# Reshaping a minibinder against a YtkA-like protein

Methionine is the signature residue of this site on the YtkA-like protein from Marininema, recurring across its strands to form a hydrophobic patch with a polar rim. A helical minibinder of 70 residues was varied against this surface. Structures were predicted, and every effect on binding was judged from a model's assessment of the interface rather than measured.

Target sequence: MVRSEWKRWGTLCLIATGLLLLTACGSAQDTKEKDQSKDQKQMKQDNKLQVDLMTNPEKIKAGKPAQVHAMIMQKGKPVNDADRVRFDIWPKGEDGKKESLKTKRMDDGMYVAKKTFKKAGKYEVMYHVTARGAHAMDSKTITVRP

Starting binder: SELENLLEMYLKLFKYFIKYNKDGDQSDEEIIENVVKRLKRQLKDVSEEEKEKVIKKLKEEMKEYLKKIN

A model of the two together, with the target as the first chain:
Amino acid sequence: MVRSEWKRWGTLCLIATGLLLLTACGSAQDTKEKDQSKDQKQMKQDNKLQVDLMTNPEKIKAGKPAQVHAMIMQKGKPVNDADRVRFDIWPKGEDGKKESLKTKRMDDGMYVAKKTFKKAGKYEVMYHVTARGAHAMDSKTITVRP
Amino acid sequence: SELENLLEMYLKLFKYFIKYNKDGDQSDEEIIENVVKRLKRQLKDVSEEEKEKVIKKLKEEMKEYLKKIN
């Protein structure tokens, strides 16, 4: 019973695969859908704002002047025409102490805010970028040393 | 190209970090390491051969800049 079906359906599997390809021709709409989805995904990646958030100095000491710096790019090119670039900074776990900093636009996609952190500890830094009809927002933890 | 643009952007970032860190809390070498690290993160999807070329070029340009201002 099972053994004779094994030998025949081995060949039938190849034929059924061919029929699935014909169904896949009807699923060419699915292939078209995948191609559209693939194009949308690629277009989103190409147009996505890329933000590199950093500090200067990299190792921040409490009581010393520091800069919070965002480098903003799109498709590997600097974004010099952002509509808004702002940082929100708060001690980790103390969201009620949020401070908002406006940035100064520099050259070549660079946006900078000055801050002296009075207390050592860990801080969350969230950037808010609006540029070219897009919005980018994310946060990073930084450490301020004694 | 995209790689050339990234190289230019990170070289200018380096120049800004050098200028703004006149108080000496960081050494020039620390700034170099930070900027190189940042560019490397932007090159994750780039071949190792191309990555090495871009990083080498950046380091050369940073060294030349430091020679000019010293």
């Amino acid at each position: 019973m099972v053994r004779s079906e094994w030998k025949r359906w081995g060949t039938l599997c190849l034929i059924a695969t061919g029929l699935l390809l014909l169904t896949a021709c009807g699923s060419a709409q699915d292939t078209k859908e995948k191609d559209q989805s693939k194009d949308q995904k690629q277009m989103k990646q190409d147009n996505k704002l890329q933000v590199d958030l950093m500090t200067n100095p990299e190792k921040i000491k409490a009581g010393k002047p520091a800069q919070v710096h965002a480098m903003i790019m799109q498709k590997g090119k600097p974004v010099n025409d952002a509509d808004r670039v702002r940082f929100d900074i708060w001690p980790k776990g103390e969201d009620g102490k949020k401070e908002s900093l406006k940035t100064k636009r520099m050259d070549d996609g660079m946006y900078v805010a000055k801050k002296t952190f009075k207390k050592a500890g860990k801080y969350e830094v969230m950037y808010h970028v609006t540029a070219r009809g897009a919005h980018a927002m994310d946060s990073k933890t930084i450490t301020v040393r004694p | 190209s995209e790689l050339e643009n990234l190289l230019e952007m990170y070289l200018k970032l380096f120049k800004y970090f050098i200028k703004y860190n006149k108080d000496g809390d960081q050494s020039d070498e620390e700034i170099i390491e930070n900027v190189v690290k940042r560019l490397k993160r932007q090159l994750k999807d780039v071949s190792e051969e191309e990555k090495e070329k871009v990083i080498k070029k950046l380091k050369e340009e940073m060294k030349e800049y430091l020679k000019k201002i010293n």

Initially, binder helix 1 laid M9, L13, Y16 and F17 across target M54, M71, M73, M106 and M110. From helix 2, binder K37 and R38 formed salt bridges with target E58 and D52, respectively. Each mutant was made from, and compared with, the best design so far, termed the working design.

## 1. Q42F

Q42F ranked higher and became the working design. In helix 2, the glutamine had rested against target M73, whereas phenylalanine also covered target Q50 and D52. The pose shifted, and binder R41 gained a salt bridge to target D52. The broad ring probably fitted this edge of the patch more fully.

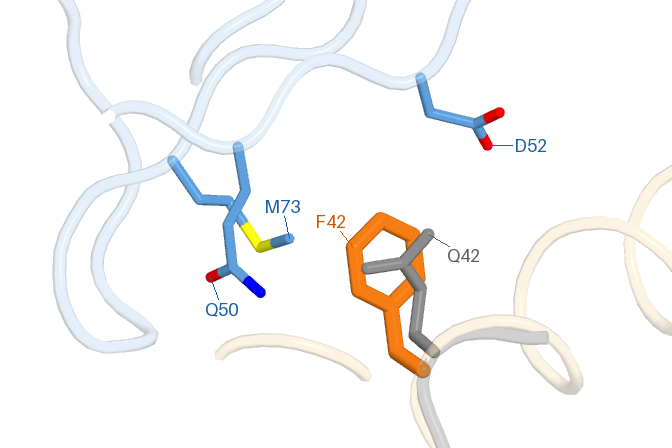
Q42F beside target Q50, D52 and M73, with the old side chain gray, the new one orange and target residues blue. These views use one predicted model apiece and draw its polar contacts as dashes; the text follows the consensus of the predictions, so the two can differ.

## 2. R38H

R38H left the ranking about level and was not kept. The arginine had formed a salt bridge with target D52 and a hydrogen bond to the L53 backbone, but lay near the target's positive K140. Histidine hydrogen-bonded to D52 and still touched target M54, apparently an adequate substitute.

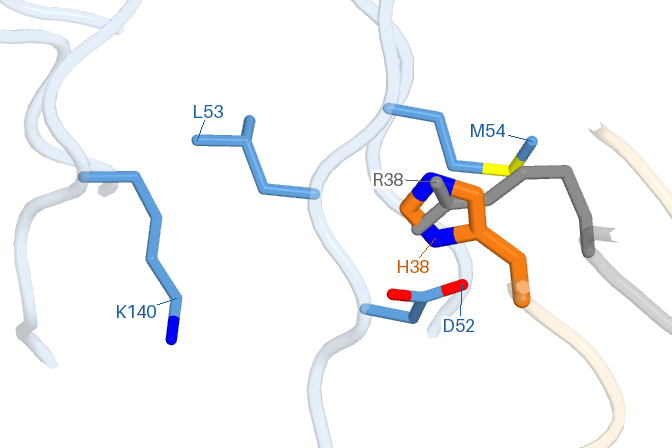
R38H with target D52, L53, M54 and K140.

## 3. V36A

The V36A mutant ranked far lower. Neither side chain at this helix 2 position made lasting contact with the target, yet the pose moved. Trimming the valine may have loosened the binder's own packing.

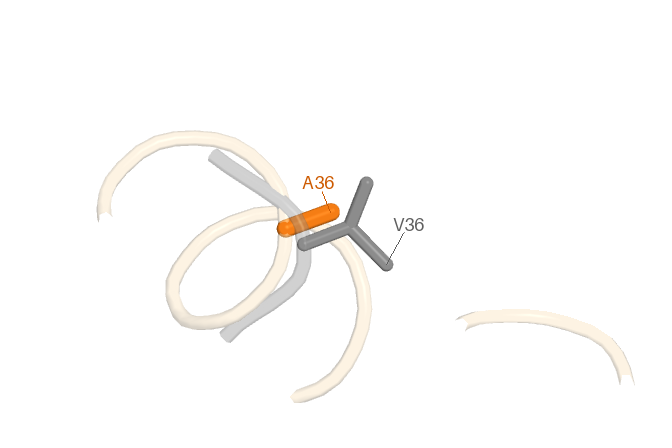
V36A, with no target residue near enough to draw.

## 4. E2A/Q26H/R41Y/K53M

Together, E2A/Q26H/R41Y/K53M ranked lower. In the binder's loop, H26 lay against target K59 and gave up the glutamine's hydrogen bond to target N56, while binder Y41 lost the salt bridge to target D52. Binder position 2 moved from target G76 to K75, and position 53 stayed off the interface. The lost polar contacts were plausible causes, though no mutation was isolated.

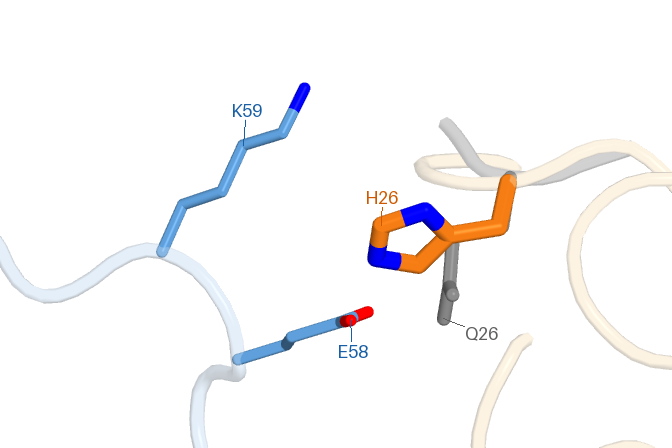
Q26H near target E58 and K59, with the old binder overlaid on the new pose.

## 5. E50L

E50L ranked far below the working design. This helix 3 position had no stable target contact before or after, although binder N5 lost its hydrogen bond to the backbone of target G76. The contacts did not explain so large a fall.

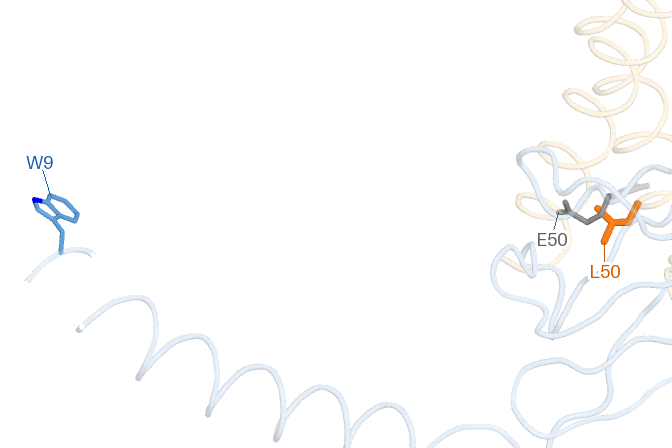
E50L with target W9.

## 6. N34D

With N34D, the design ranked much lower. The helix 2 asparagine had rested against target E58, and aspartate placed a negative charge beside that carboxylate. Repulsion probably drove the accompanying change of pose, in which binder N5 and Q26 lost their hydrogen bonds to target G76 and N56.

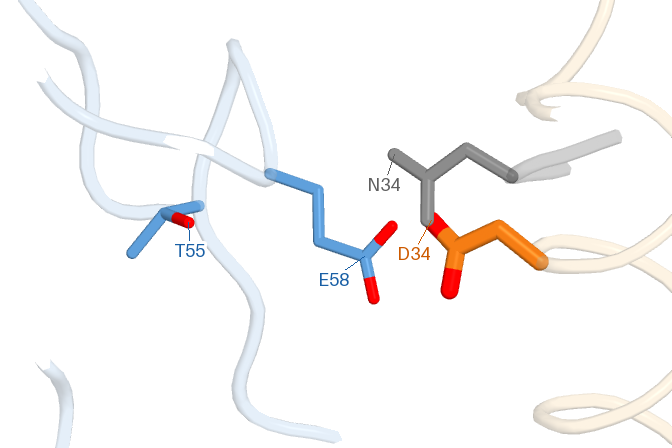
N34D beside target T55 and E58.

## 7. E2R/E4Q/N5V/L13V

The combination E2R/E4Q/N5V/L13V ranked lower. In helix 1, R2 lost touch with target G76, V5 could not retain the asparagine's hydrogen bond to that residue, and position 4 remained unengaged. Binder V13 still met target M54, M71 and M110, though with less bulk. The cost could not be assigned to one mutation.

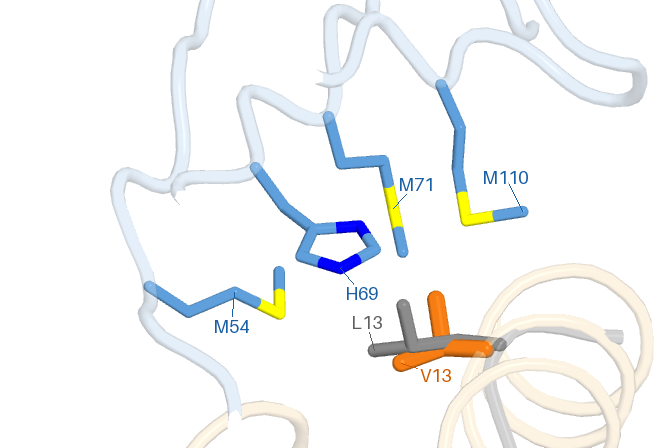
L13V among target M54, H69, M71 and M110.

## 8. E4Q

Alone, E4Q ranked about the same and was set aside. Neither residue engaged the target consistently, and the result suggested that the preceding mutant had suffered from its other mutations.

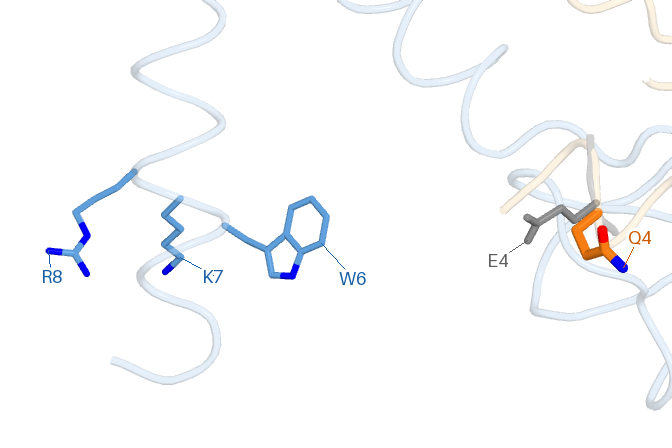
E4Q with target W6, K7 and R8.

## 9. L3T/N5S/L13D/N34D

L3T/N5S/L13D/N34D ranked far lower. Binder D13 brought a charge to the hydrophobic patch, keeping target M71 but losing M54 and M110, while binder D34 again faced target E58. Binder S5 preserved the hydrogen bond to target G76, and T3 lay outside the interface. Because N34D alone had caused a large fall, the contribution of L13D remained uncertain.

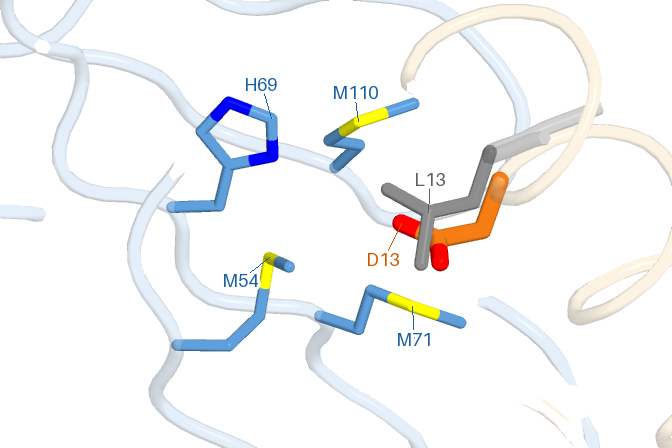
L13D among target M54, H69, M71 and M110.

## 10. E50Y

A much lower rank followed E50Y. Tyrosine found no regular partner on the target, but the pose shifted, and binder N5 and Y10 lost their hydrogen bonds to target G76 and D52. Since leucine had also fared poorly, the glutamate may have supported the binder's own structure.

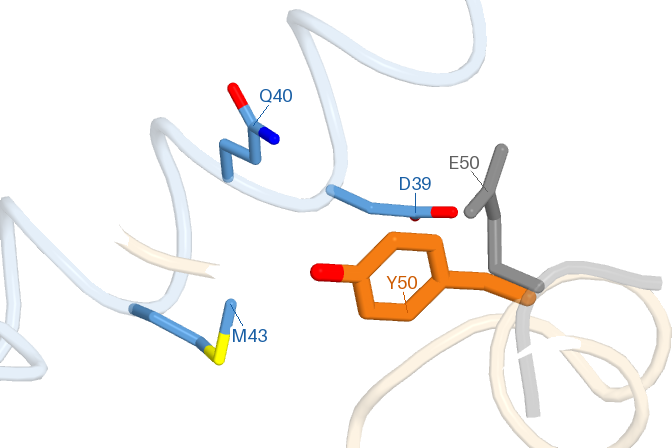
E50Y with target D39, Q40 and M43, the old binder overlaid on the new pose.

## 11. Q26A

Q26A ranked lower. The loop glutamine had hydrogen-bonded to target N56 and leaned on P57, whereas alanine only grazed the proline. In this working design, the longer polar side chain seemed to help secure the rim of the site.

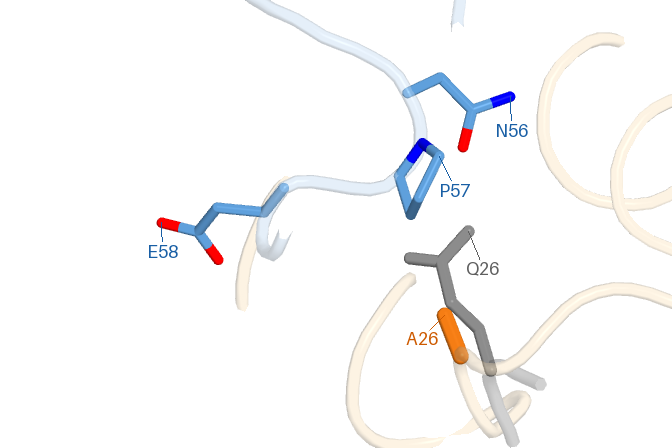
Q26A beside target N56, P57 and E58.

## 12. L3A

L3A ranked higher and was carried forward with Q42F. Neither side chain held a contact with the target, so the benefit was presumably indirect. As the pose changed, binder E2 gained a hydrogen bond to target Q50, binder N5 switched its hydrogen bond from the backbone of target G76 to that of K75, and binder Y16 left target M106.

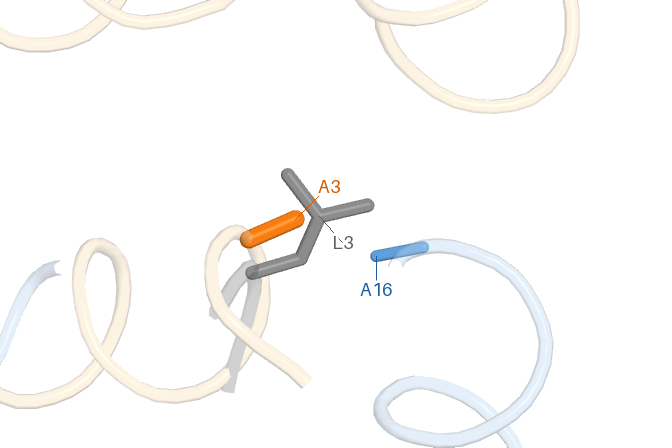
L3A with target A16, the old binder overlaid on the new pose.

## 13. N34Y

The rank was essentially unchanged by N34Y, which was not retained. Tyrosine kept the contact with target E58, reached M54 and hydrogen-bonded to the T55 backbone. Elsewhere, binder N21 gained a hydrogen bond to target N56, but binder E2 and N5 lost theirs, perhaps offsetting the gains.

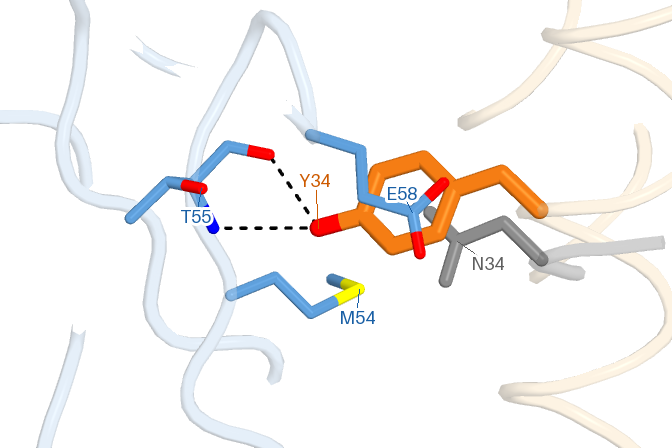
N34Y beside target M54, T55 and E58.

## 14. L6K/N34Y/R38H/F42M

L6K/N34Y/R38H/F42M ranked higher, and all four mutations entered the working design. Binder K6 preserved the leucine's packing against target M73 and G76 while adding a hydrogen bond to Q50, as suits a long aliphatic chain with a polar tip. Binder Y34 again reached target M54 and T55, and binder H38 replaced the salt bridge to target D52 with a hydrogen bond. Binder M42 touched D52 but gave up target Q50 and M73.

N34Y and R38H had each been neutral alone, the latter in an earlier background. The gain may therefore have come from L6K, F42M or the mutations acting together.

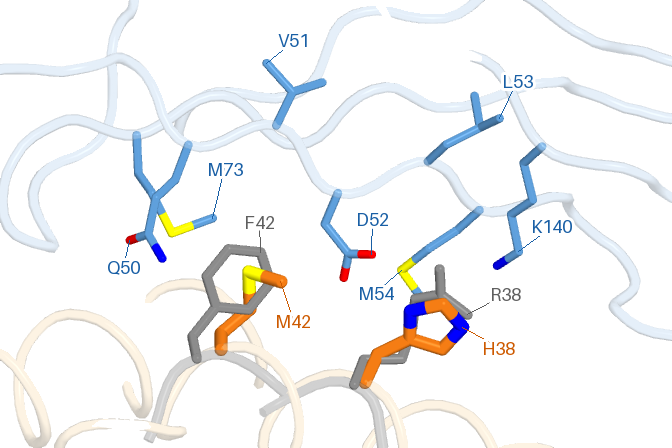
R38H and F42M with target residues including Q50, D52, M54, M73 and K140.

## 15. K37R

K37R ranked on a par with the working design, which kept its lysine. Both side chains formed a salt bridge with target E58, suggesting that either positive group served.

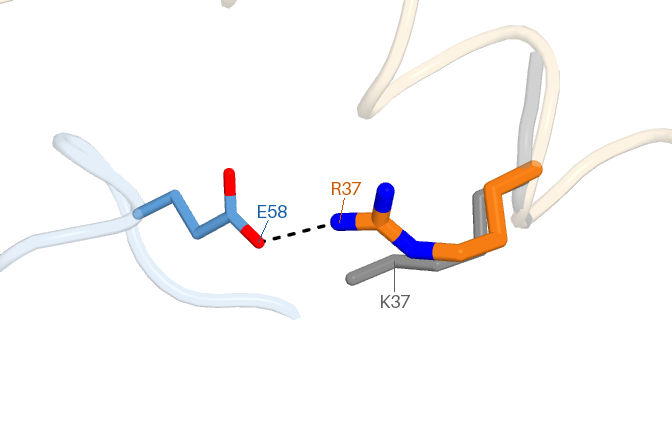
K37R beside target E58.

## 16. F17M

F17M made little difference to the rank and was not adopted. The ring had touched target M54, N56 and H69, whereas methionine retained only N56. Binder Y10 gained contact with target M71, which may have compensated in part.

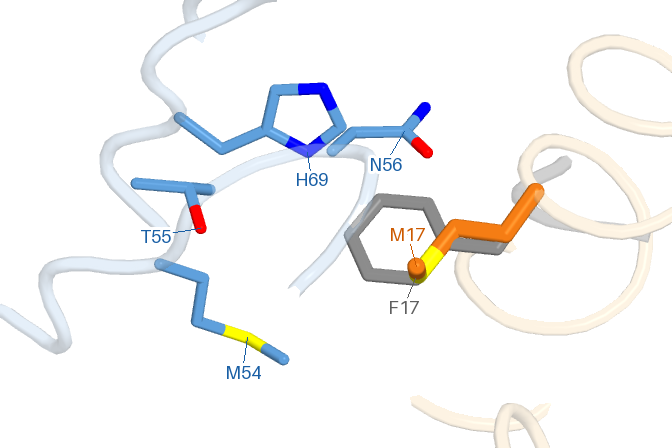
F17M with target M54, T55, N56 and H69.

## 17. L13S/Y16F/Q26N/K37Q

The L13S/Y16F/Q26N/K37Q mutant ranked far lower. The binder's small, polar S13 lost target M54 and M110, its Q37 lost the salt bridge to target E58, and its N26 merely brushed the target loop. Binder F16 reached target M106 and M110 but lacked the hydroxyl for a hydrogen bond to Q67. Poorer cover of the patch and lost polar contacts could both have contributed.

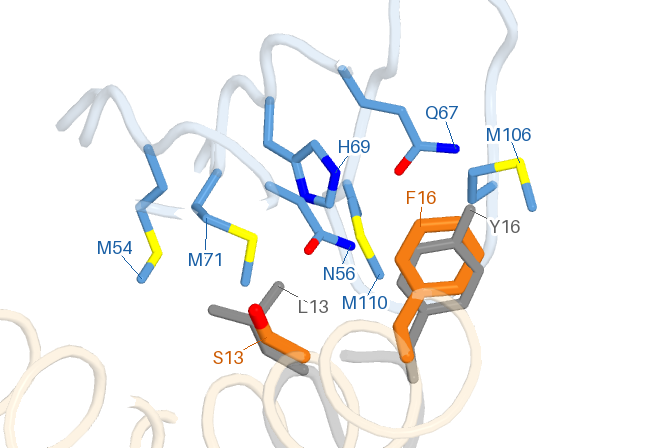
Y16F and L13S with target residues including M54, Q67, M71, M106 and M110.

## 18. K6Q/L13R/Y16R/F17A

K6Q/L13R/Y16R/F17A placed much lower in the ranking. In a shifted pose, binder R13 and R16 formed salt bridges with target D52 and D107. However, binder positions 13 and 17 both lost target M54, and positions 6 and 16 lost their hydrogen bonds to target Q50 and Q67. The new charge pairs apparently could not make up for these losses.

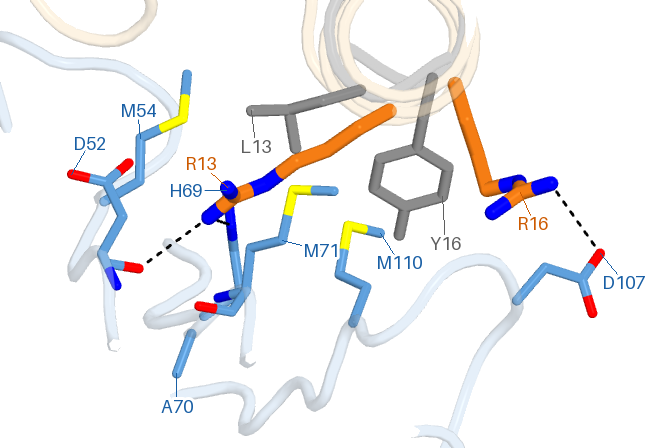
L13R and Y16R with target residues including D52, M54, H69, M71, D107 and M110.

## 19. E61K

E61K ranked about level and was not kept. Neither residue at this helix 3 position had a persistent target contact, consistent with the charge reversal being tolerated.

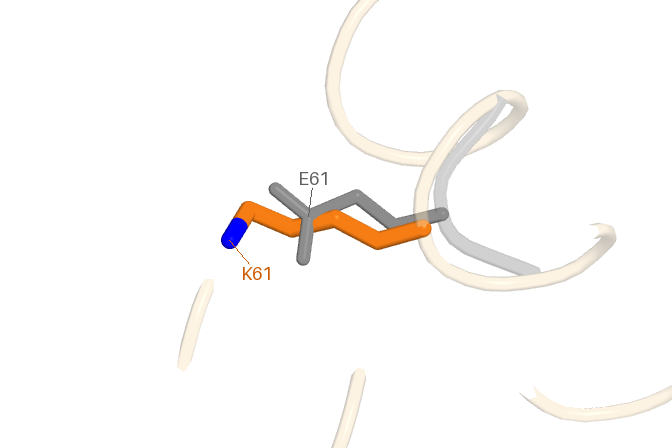
E61K, with no target residue near enough to draw.

## The final design and what the predictions favored

The best design was mutant 14, which carried L3A/L6K/N34Y/R38H/Q42M relative to the start. It ranked far higher than the starting binder, and its interface was predicted with confidence.

Final binder: SEAENKLEMYLKLFKYFIKYNKDGDQSDEEIIEYVVKHLKRMLKDVSEEEKEKVIKKLKEEMKEYLKKIN

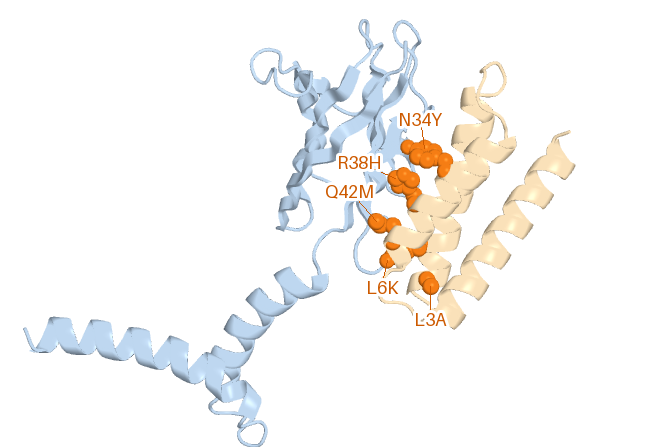
The final complex, with the target pale blue, the binder pale orange and side chains that differ from the start as orange spheres.

The predictions favored a hydrophobic face on helix 1, with binder M9 and L13 covering the target methionines, flanked by Y10, Y16, F17 and Y20. Every mutant that made position 13 smaller, polar or charged ranked lower, although always alongside other mutations. Position 17 accepted methionine.

Around the patch, the favored design offered polar partners. Binder K6 hydrogen-bonded to target Q50, Y10 and H38 to target D52, Y16 to target Q67, and N21 to target N56. Binder K12 and K37 paired with target D108 and E58, and arginine served about equally at positions 37 and 38. Glutamine was preferred to alanine at binder position 26, position 34 accepted uncharged asparagine or tyrosine, and the higher-ranking designs had phenylalanine or methionine at position 42.

The predictions argued against an acidic side chain beside target E58, and against trading hydrophobic cover for salt bridges. They also favored leaving binder V36 and E50 in place, even though neither made sustained contact with the target.